User: A phenylalanine in a loop of streptothricin hydrolase, from Actinomycetes, sits among acidic residues and a nearby arginine. What does a nanobody need to bind there?

Target sequence: MSAVLLLIDVQRNMLEGPEPVPEAAKVAPVIEDLLIRGRAEGARIVHVRNNGTDDDPDLPGTAGWKLVHPPREGEHVVDKRQPDAFAETELAELLPEPTTLIMAGMQSDFCVRATALAAVRRGHRVLLVKGAHATYDDPDEKIPAHAVATEVEQELTAAGVRIVAPAEVDYA

Starting nanobody: QVQLVESGGGLVQAGGSLRLSCAASGFTLSRAYAAWYRQAPGKEREWVAAINSGGSSTKYADSVKGRFTISRDNAKNTVYLQMNSLKPEDTAVYYCYVIGFREYWGQGTQVTVSA

Folding the sequences together gives this model.
């Protein structure tokens, strides 16, 4: 079964601009390498793009909304408006049968978490790539972004998501 | 044992306000994704709002954005939904939804908005 690379909200507002995730410098190269390898190996690439409203940094048409990695011919873009990328989108129709999903993107504790759990409930085999997802600091609890991301990995493991190193990713 | 207890629902006139609370016990919300859903009679349950672990990010359904505010108080282990400028179409049972080690749903609280 061929794997799908599912990139969640890899948009300029998250990795660039005035308020990128604190780990942007570390996570951006890992995501880019996953994409380059996936393209070279003929993997299916799905770009999930969040669409904000009003003054959101991901308002359609703004710089922050744009995908960091523009899609190529044959790659699919799934536009969403809530954290779960399957909710009210065509993502389920693109994945009609149980599929191995290699997941990366932002935010670890928001859209990534919600989408990963939805994918597991739908019967997909979910691999979340360590070092390829990120979030913001928790200022109230004084928990740095990398620790938040690690806690999400522990929770998702308990829910049946497999956490894999980038080197363990196999698109074939 | 995890429990989610919603409160704050009731009957209110259009244009009014209500504040819903979802108090968690047996589980620490500061490490959880939280959301509110609602279900009107004869309709499917729909997503209303969501908030991440630390409260730094929130998202809203288009139908409530600008009128509703989701927030959390991790010291009180509680998630809130402040509902302003209520309309009759906001009438529904409102459910608290939390993801930690498992998915948990509250039992719901009725909100009725009269014309």
């Amino acid at each position: 079964m061929s794997a799908v690379l599912l990139l969640i909200d890899v948009q300029r507002n998250m990795l660039e601009g005035p308020e990128p995730v604190p780990e942007a410098a570390k996570v951006a190269p890992v995501i880019e390498d996953l994409l380059i390898r996936g393209r070279a190996e003929g993997a299916r690439i799905v770009h999930v793009r969040n669409n904000g409203t009003d003054d959101d940094p991901d308002l359609p048409g703004t710089a922050g909304w744009k995908l960091v990695h523009p899609p190529r011919e044959g790659e699919h873009v799934v536009d969403k408006r809530q954290p779960d990328a399957f909710a009210e989108t065509e993502l389920a129709e693109l994945l009609p049968e149980p599929t191995t999903l290699i997941m990366a993107g932002m935010q670890s504790d928001f859209c990534v978490r919600a989408t990963a759990l939805a994918a597991v409930r739908r019967g997909h085999r979910v691999l979340l790539v360590k070092g390829a997802h990120a979030t913001y600091d928790d200022p109230d609890e004084k928990i740095p972004a990398h620790a938040v991301a690690t806690e999400v990995e522990q929770e998702l493991t308990a829910a049946g998501v497999r956490i894999v190193a980038p080197a363990e990713v196999d698109y074939a | 044992q995890v429990q989610l207890v919603e409160s704050g629902g009731g009957l209110v006139q259009a244009g009014g306000s209500l504040r819903l609370s979802c108090a968690a016990s047996g589980f620490t919300l500061s490490r959880a994704y939280a959301a509110w859903y609602r279900q009107a009679p004869g309709k499917e349950r729909e997503w209303v709002a969501a908030i991440n672990s630390g409260g730094s990010s929130t998202k809203y359904a288009d139908s409530v954005k600008g009128r509703f505010t989701i927030s959390r108080d991790n010291a009180k282990n509680t998630v809130y939904l402040q509902m302003n400028s209520l309309k009759p179409e906001d009438t529904a049972v409102y459910y608290c939804y939390v993801i930690g080690f498992r998915e948990y749903w509250g039992q719901g609280t009725q909100v009725t908005v009269s014309a």

Advisor: Each trial compares edits with the template, the best design so far. All structures and binding changes here are computed, not measured. Numbering is sequential along each chain, not by an antibody scheme.

That phenylalanine is target F110. At the start, the binder's Y33, A50, N52, S57 and K59 gather around it, while CDR3 meets the helical part of the site.

User: Should S56M, in CDR2, be avoided?

Advisor: Not necessarily; it is predicted to be neutral. Serine only grazes target Y136 and D137. Methionine reaches target P139, and binder N52 gains a hydrogen bond to target D109, but neither brings a clear benefit. The template stays.

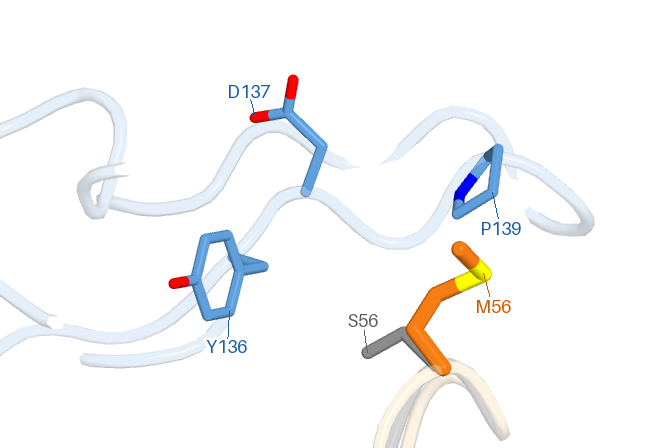
S56M beside target Y136, D137 and P139, with the old side chain gray, the new one orange and target residues blue. In every panel, a dashed line is a polar contact in that particular model; the description keeps to bonds found in a majority of the models.

User: Is binding lower or higher after Y33H, in CDR1?

Advisor: Lower, by prediction, and the variant has no reliable placement. Tyrosine lies against target P83, F110, R113 and A114. The smaller, more polar histidine probably fills this largely nonpolar patch less well. Y33 is kept.

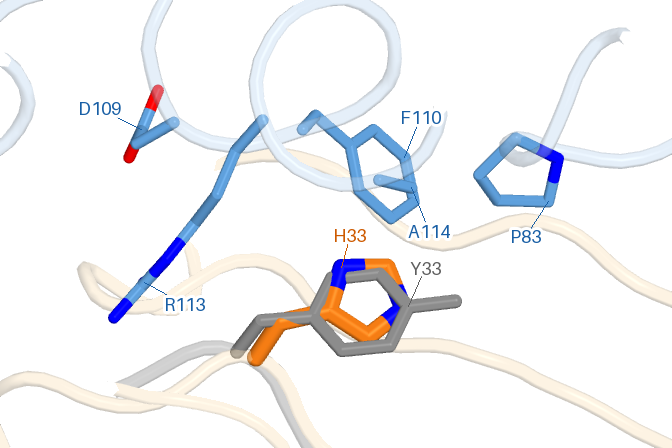
Y33H among target P83, F110, R113 and A114.

User: Is S57R, in CDR2, good or bad news?

Advisor: Very bad news for predicted binding. Serine hydrogen-bonds to target Q107 and rests against F110. With arginine the complex cannot be modelled confidently, which suggests too little room for a long, charged side chain.

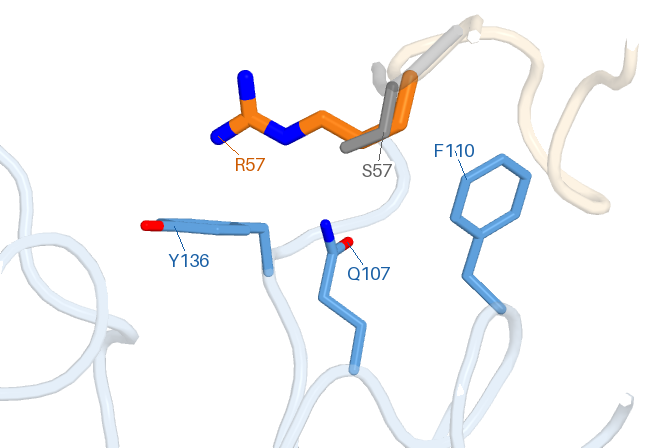
S57R near target Q107, F110 and Y136.

User: Does E103W, in CDR3, tend to improve or spoil binding?

Advisor: It is predicted to spoil it badly. Glutamate forms a salt bridge with target R121. Tryptophan removes the charge and adds bulk, either of which could explain why no dependable pose emerges.

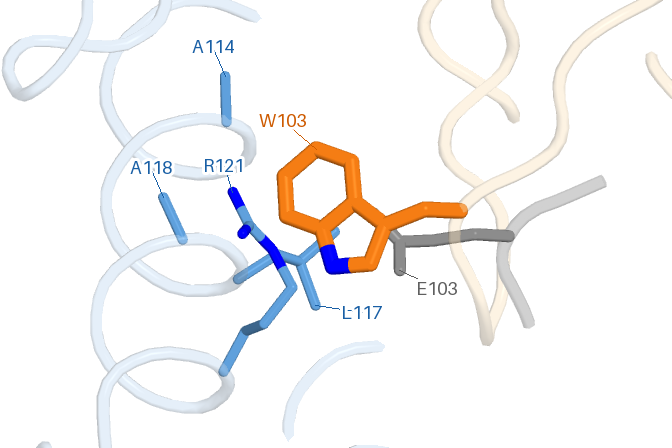
E103W near target L117, A118 and R121.

User: What is the expected outcome of S30D+T58E, relative to the template?

Advisor: Likely much impaired, with no trustworthy pose. In CDR1, S30 touches target E141, so aspartate would put like charges together. In CDR2, T58 only brushes target F110. Repulsion is plausible, but the two edits cannot be judged separately.

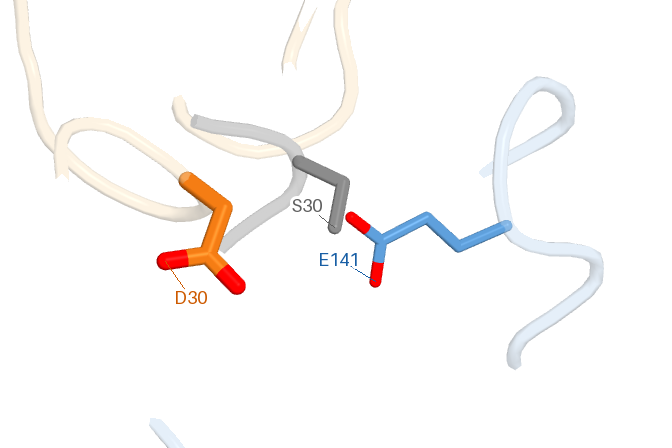
S30D beside target E141.

User: Should R31Y, in CDR1, be avoided?

Advisor: Yes, predicted binding drops. Arginine forms a salt bridge with target E151. Tyrosine keeps the backbone hydrogen bond to target R113 and lies against I143 and E151, but cannot pair charges. Binder S53 also loses its hydrogen bond to R113, while N52 gains one to target D109. The added packing apparently fails to cover the losses.

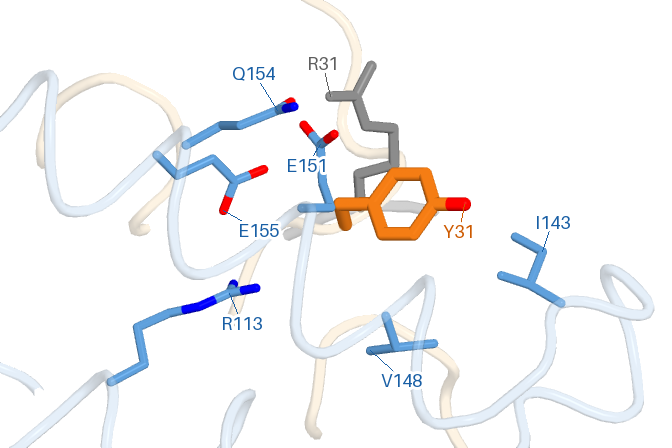
R31Y among target R113, I143, V148 and E151.

User: Is binding lower or higher after S57K?

Advisor: Much lower in the prediction, with no convincing pose. Lysine fares like arginine, reinforcing the idea that a long cation cannot replace the compact serine next to target Q107 and F110.

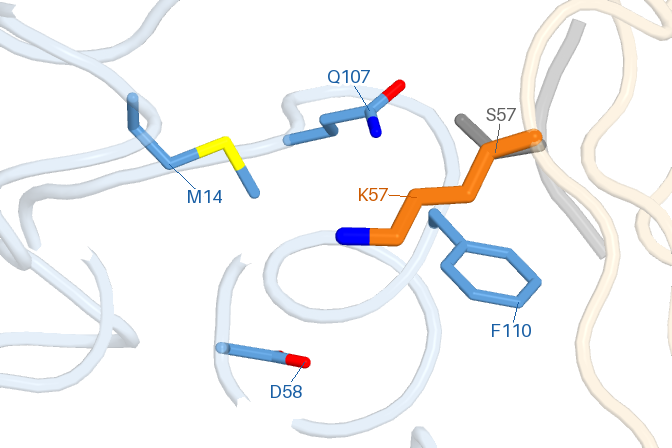
S57K near target D58, Q107 and F110.

User: Is R31D good or bad news?

Advisor: Very bad news, as modelled, and the binder's placement becomes uncertain. An acid replaces the arginine paired with target E151. Turning attraction into repulsion would explain why this costs more than neutral tyrosine does.

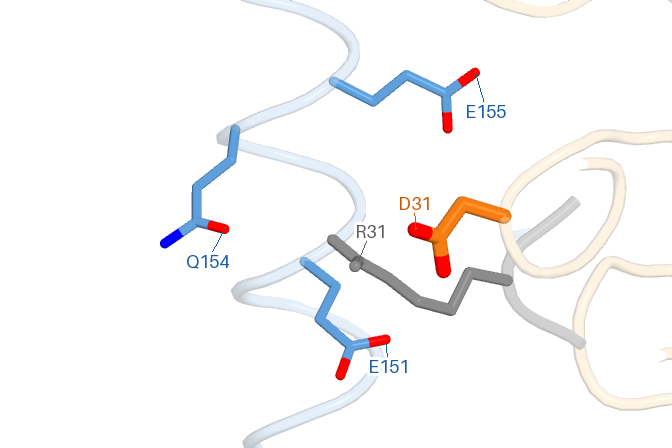
R31D near target E151, Q154 and E155.

User: Does G100K, in CDR3, tend to improve or spoil binding?

Advisor: It is predicted to improve it greatly, and this becomes the template. Lysine, like glycine, only skims target E155. Elsewhere, binder N52 gains a hydrogen bond to target D109, and framework N74 gains one to target E141. The local contacts do not explain so large a gain, though positive charge may suit this acidic helix, and replacing glycine may steady the loop.

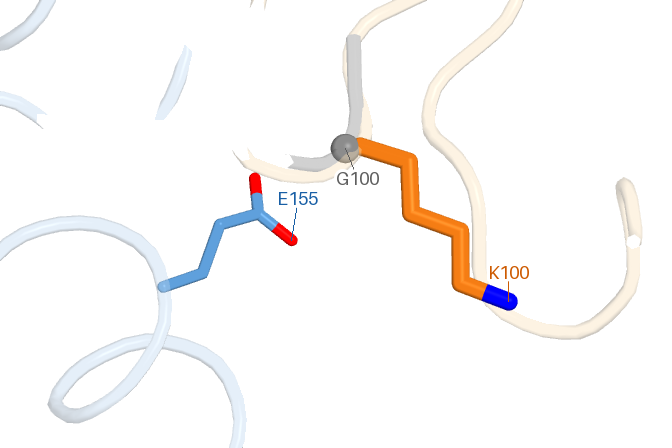
G100K beside target E155.

User: What is the expected outcome of R31I+A32W, both in CDR1?

Advisor: Likely much impaired. In this template R31 forms salt bridges with target E141 and E151 and a backbone hydrogen bond to R113. Isoleucine offers only packing, against I143, V148 and E151. Tryptophan, like alanine, hardly meets R113.

Binder K100 picks up the salt bridge to E151, but the new hydrogen bonds from N52 and N74 disappear. Losing arginine fits the earlier results, although tryptophan may share the blame.

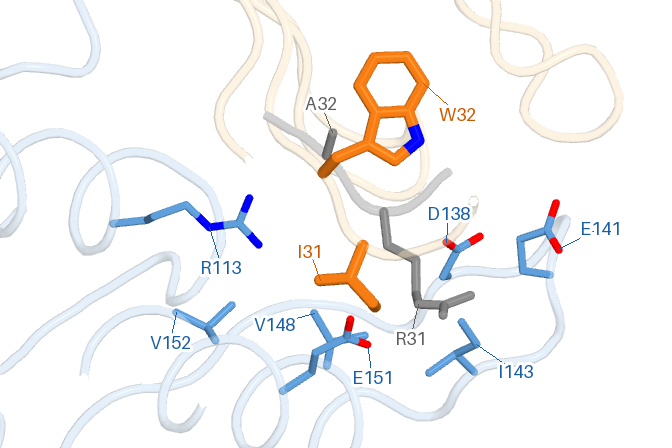
R31I+A32W near target R113, E141, I143, V148 and E151.

User: Should I99V, in CDR3, be avoided?

Advisor: Not necessarily; predicted binding is about the same. Both side chains rest on target L117, so the shorter one seems sufficient. Binder R31 and S53 lose backbone hydrogen bonds to target R113 and D109, respectively, without evident cost. The template keeps I99.

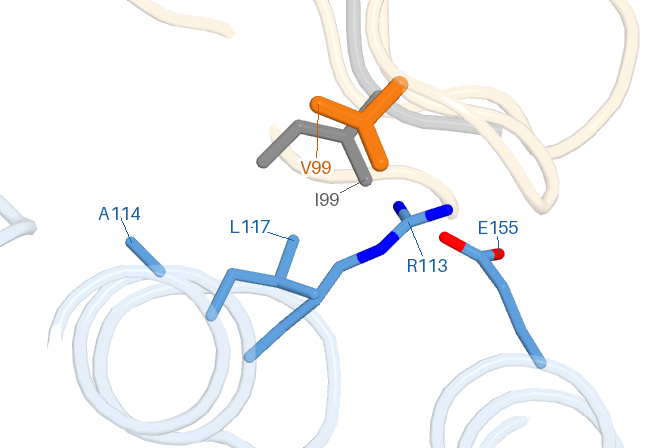
I99V near target R113, A114, L117 and E155.

User: Is binding lower or higher after I99R?

Advisor: Far lower, by prediction, with no reliable pose. Isoleucine gives target L117 a nonpolar partner. Arginine probably brings too much length and charge to that spot, close to the target's own R113.

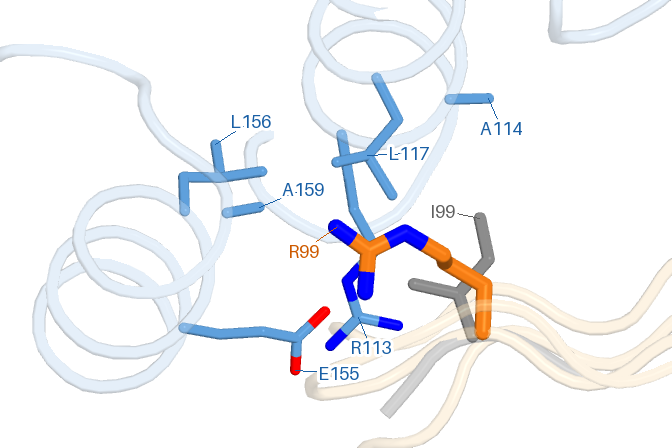
I99R laid onto the template's pose, near target R113, L117 and E155.

User: Is G54L, in CDR2, good or bad news?

Advisor: Very bad news for modelled binding, and no pose is well supported. Glycine sits just off target D109 and the loop from D138 to D140. Leucine may crowd that loop, or disfavor a backbone shape that glycine adopts easily.

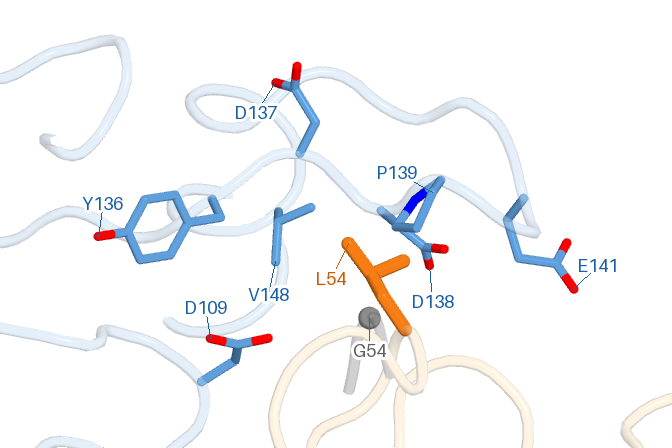
G54L laid onto the template's pose, near target D109, D137, D138 and P139.

User: Does I99V+K100R tend to improve or spoil binding?

Advisor: It is predicted to improve it, and both edits enter the template. Valine keeps the contact with target L117 and adds E155. Where lysine only skims E155, arginine forms a salt bridge with target E151, and binder F101 now touches target Q154. Since I99V alone is neutral on the same template, arginine is the likelier cause, though the two may cooperate.

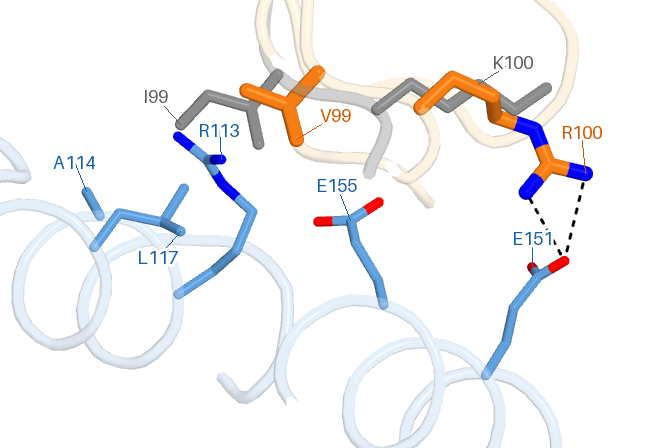
I99V+K100R near target L117, E151 and E155.

User: What is the expected outcome of Y33F?

Advisor: Likely impaired. Tyrosine lies against target F110 and R113 in this template, and phenylalanine keeps those contacts while adding P83 and A114. The contacts do not explain the drop. Since only the hydroxyl is removed, it seems to matter, although no hydrogen bond is assigned to it.

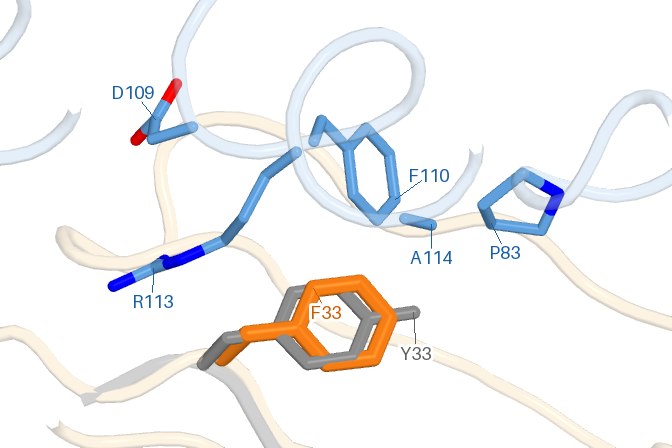
Y33F among target P83, F110, R113 and A114.

User: Should S57H be avoided?

Advisor: Yes, predicted binding falls. Histidine touches target Q107, F110 and Y136 but loses serine's hydrogen bond to Q107. Binder N52 also loses its hold on target D109, and a new hydrogen bond from binder S30 to target E141 does not compensate. All three larger replacements do worse, suggesting that position 57 needs a small polar residue.

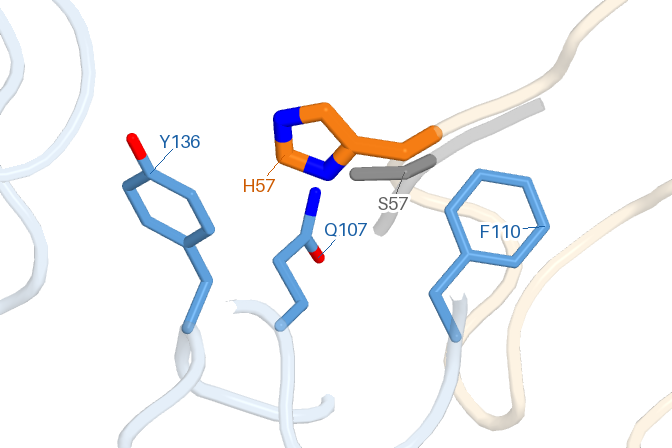
S57H near target Q107, F110 and Y136.

User: Is binding lower or higher after R102G, in CDR3?

Advisor: Higher, by prediction, so G102 joins the template. Neither residue touches the target steadily, but the neighbors gain. Binder V99 forms a backbone hydrogen bond to target R113, F101 reaches target E151, and E103 settles against target L117. Glycine may let the loop fit the target more closely.

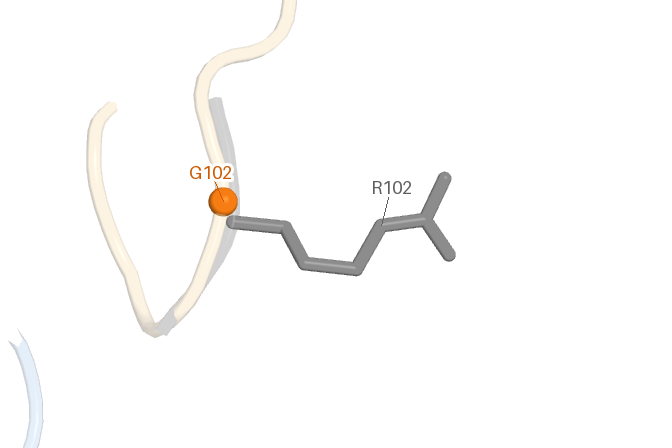
R102G, with no target residue close enough to be drawn.

User: Is G54H+F101L good or bad news?

Advisor: Very bad news for predicted binding, so the template stays. Histidine reaches further than glycine, hydrogen-bonding to the backbone of target D137 and touching D138 and P139. Leucine keeps phenylalanine's contacts with target E155 but gives up E151 and Q154.

Binder N52 loses target D109 and V99 loses its bond to target R113, although framework D62 gains a salt bridge with target R81. Crowding at position 54 would fit the G54L result, but neither edit is isolated here.

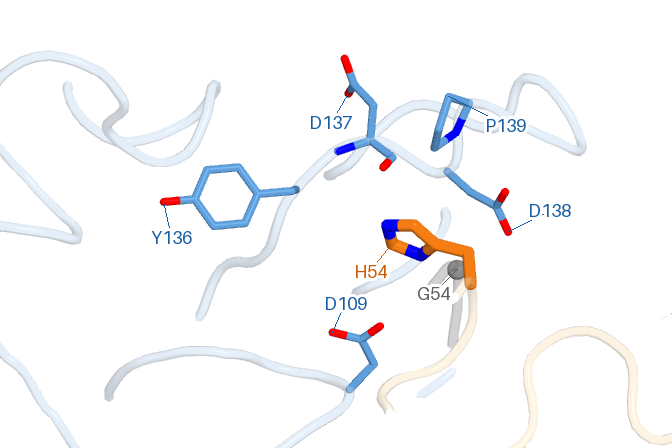
G54H near target D109, D137, D138 and P139.

User: Which design is best overall?

Advisor: The one carrying I99V+G100R+R102G, all in CDR3. It is predicted to bind far better than the start, with a confidently modelled interface.

Final nanobody: QVQLVESGGGLVQAGGSLRLSCAASGFTLSRAYAAWYRQAPGKEREWVAAINSGGSSTKYADSVKGRFTISRDNAKNTVYLQMNSLKPEDTAVYYCYVVRFGEYWGQGTQVTVSA

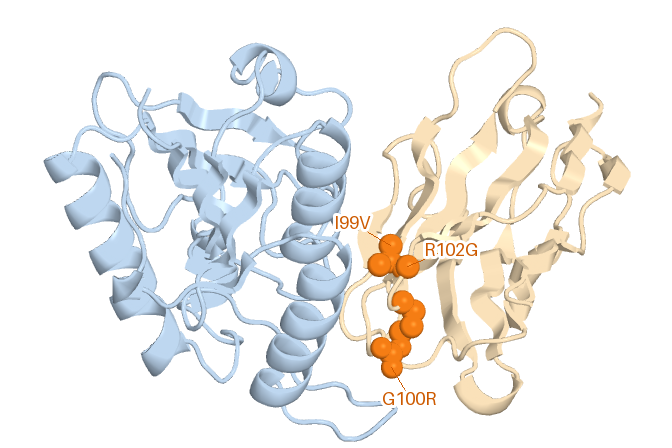
The final complex, with the target pale blue, the binder pale orange and side chains that differ from the start as orange spheres.

User: What does this target want from a binder?

Advisor: Around target F110, the predictions favor tyrosine at binder position 33 and small polar residues in CDR2. S57 bonds to target Q107, N52 to Q107 and D109, and S53 to D109 and R113. Binder W47, A50 and K59 cover target P83, and K65 pairs with target D56, though these positions and 52 and 53 go untested.

They also favor matched charges: binder R31 facing target E141 and E151, R100 facing E151, and E103 facing R121. In CDR3, position 99 suits valine or isoleucine against target L117, F101 lies along the acidic helix, and glycine at 102 seems to help its neighbors fit.

They disfavor larger side chains at 54 and 57, arginine at 99, tryptophan at 103, and replacing R31 or Y33. Extra packing alone is a poor guide, especially when it costs an existing hydrogen bond or salt bridge.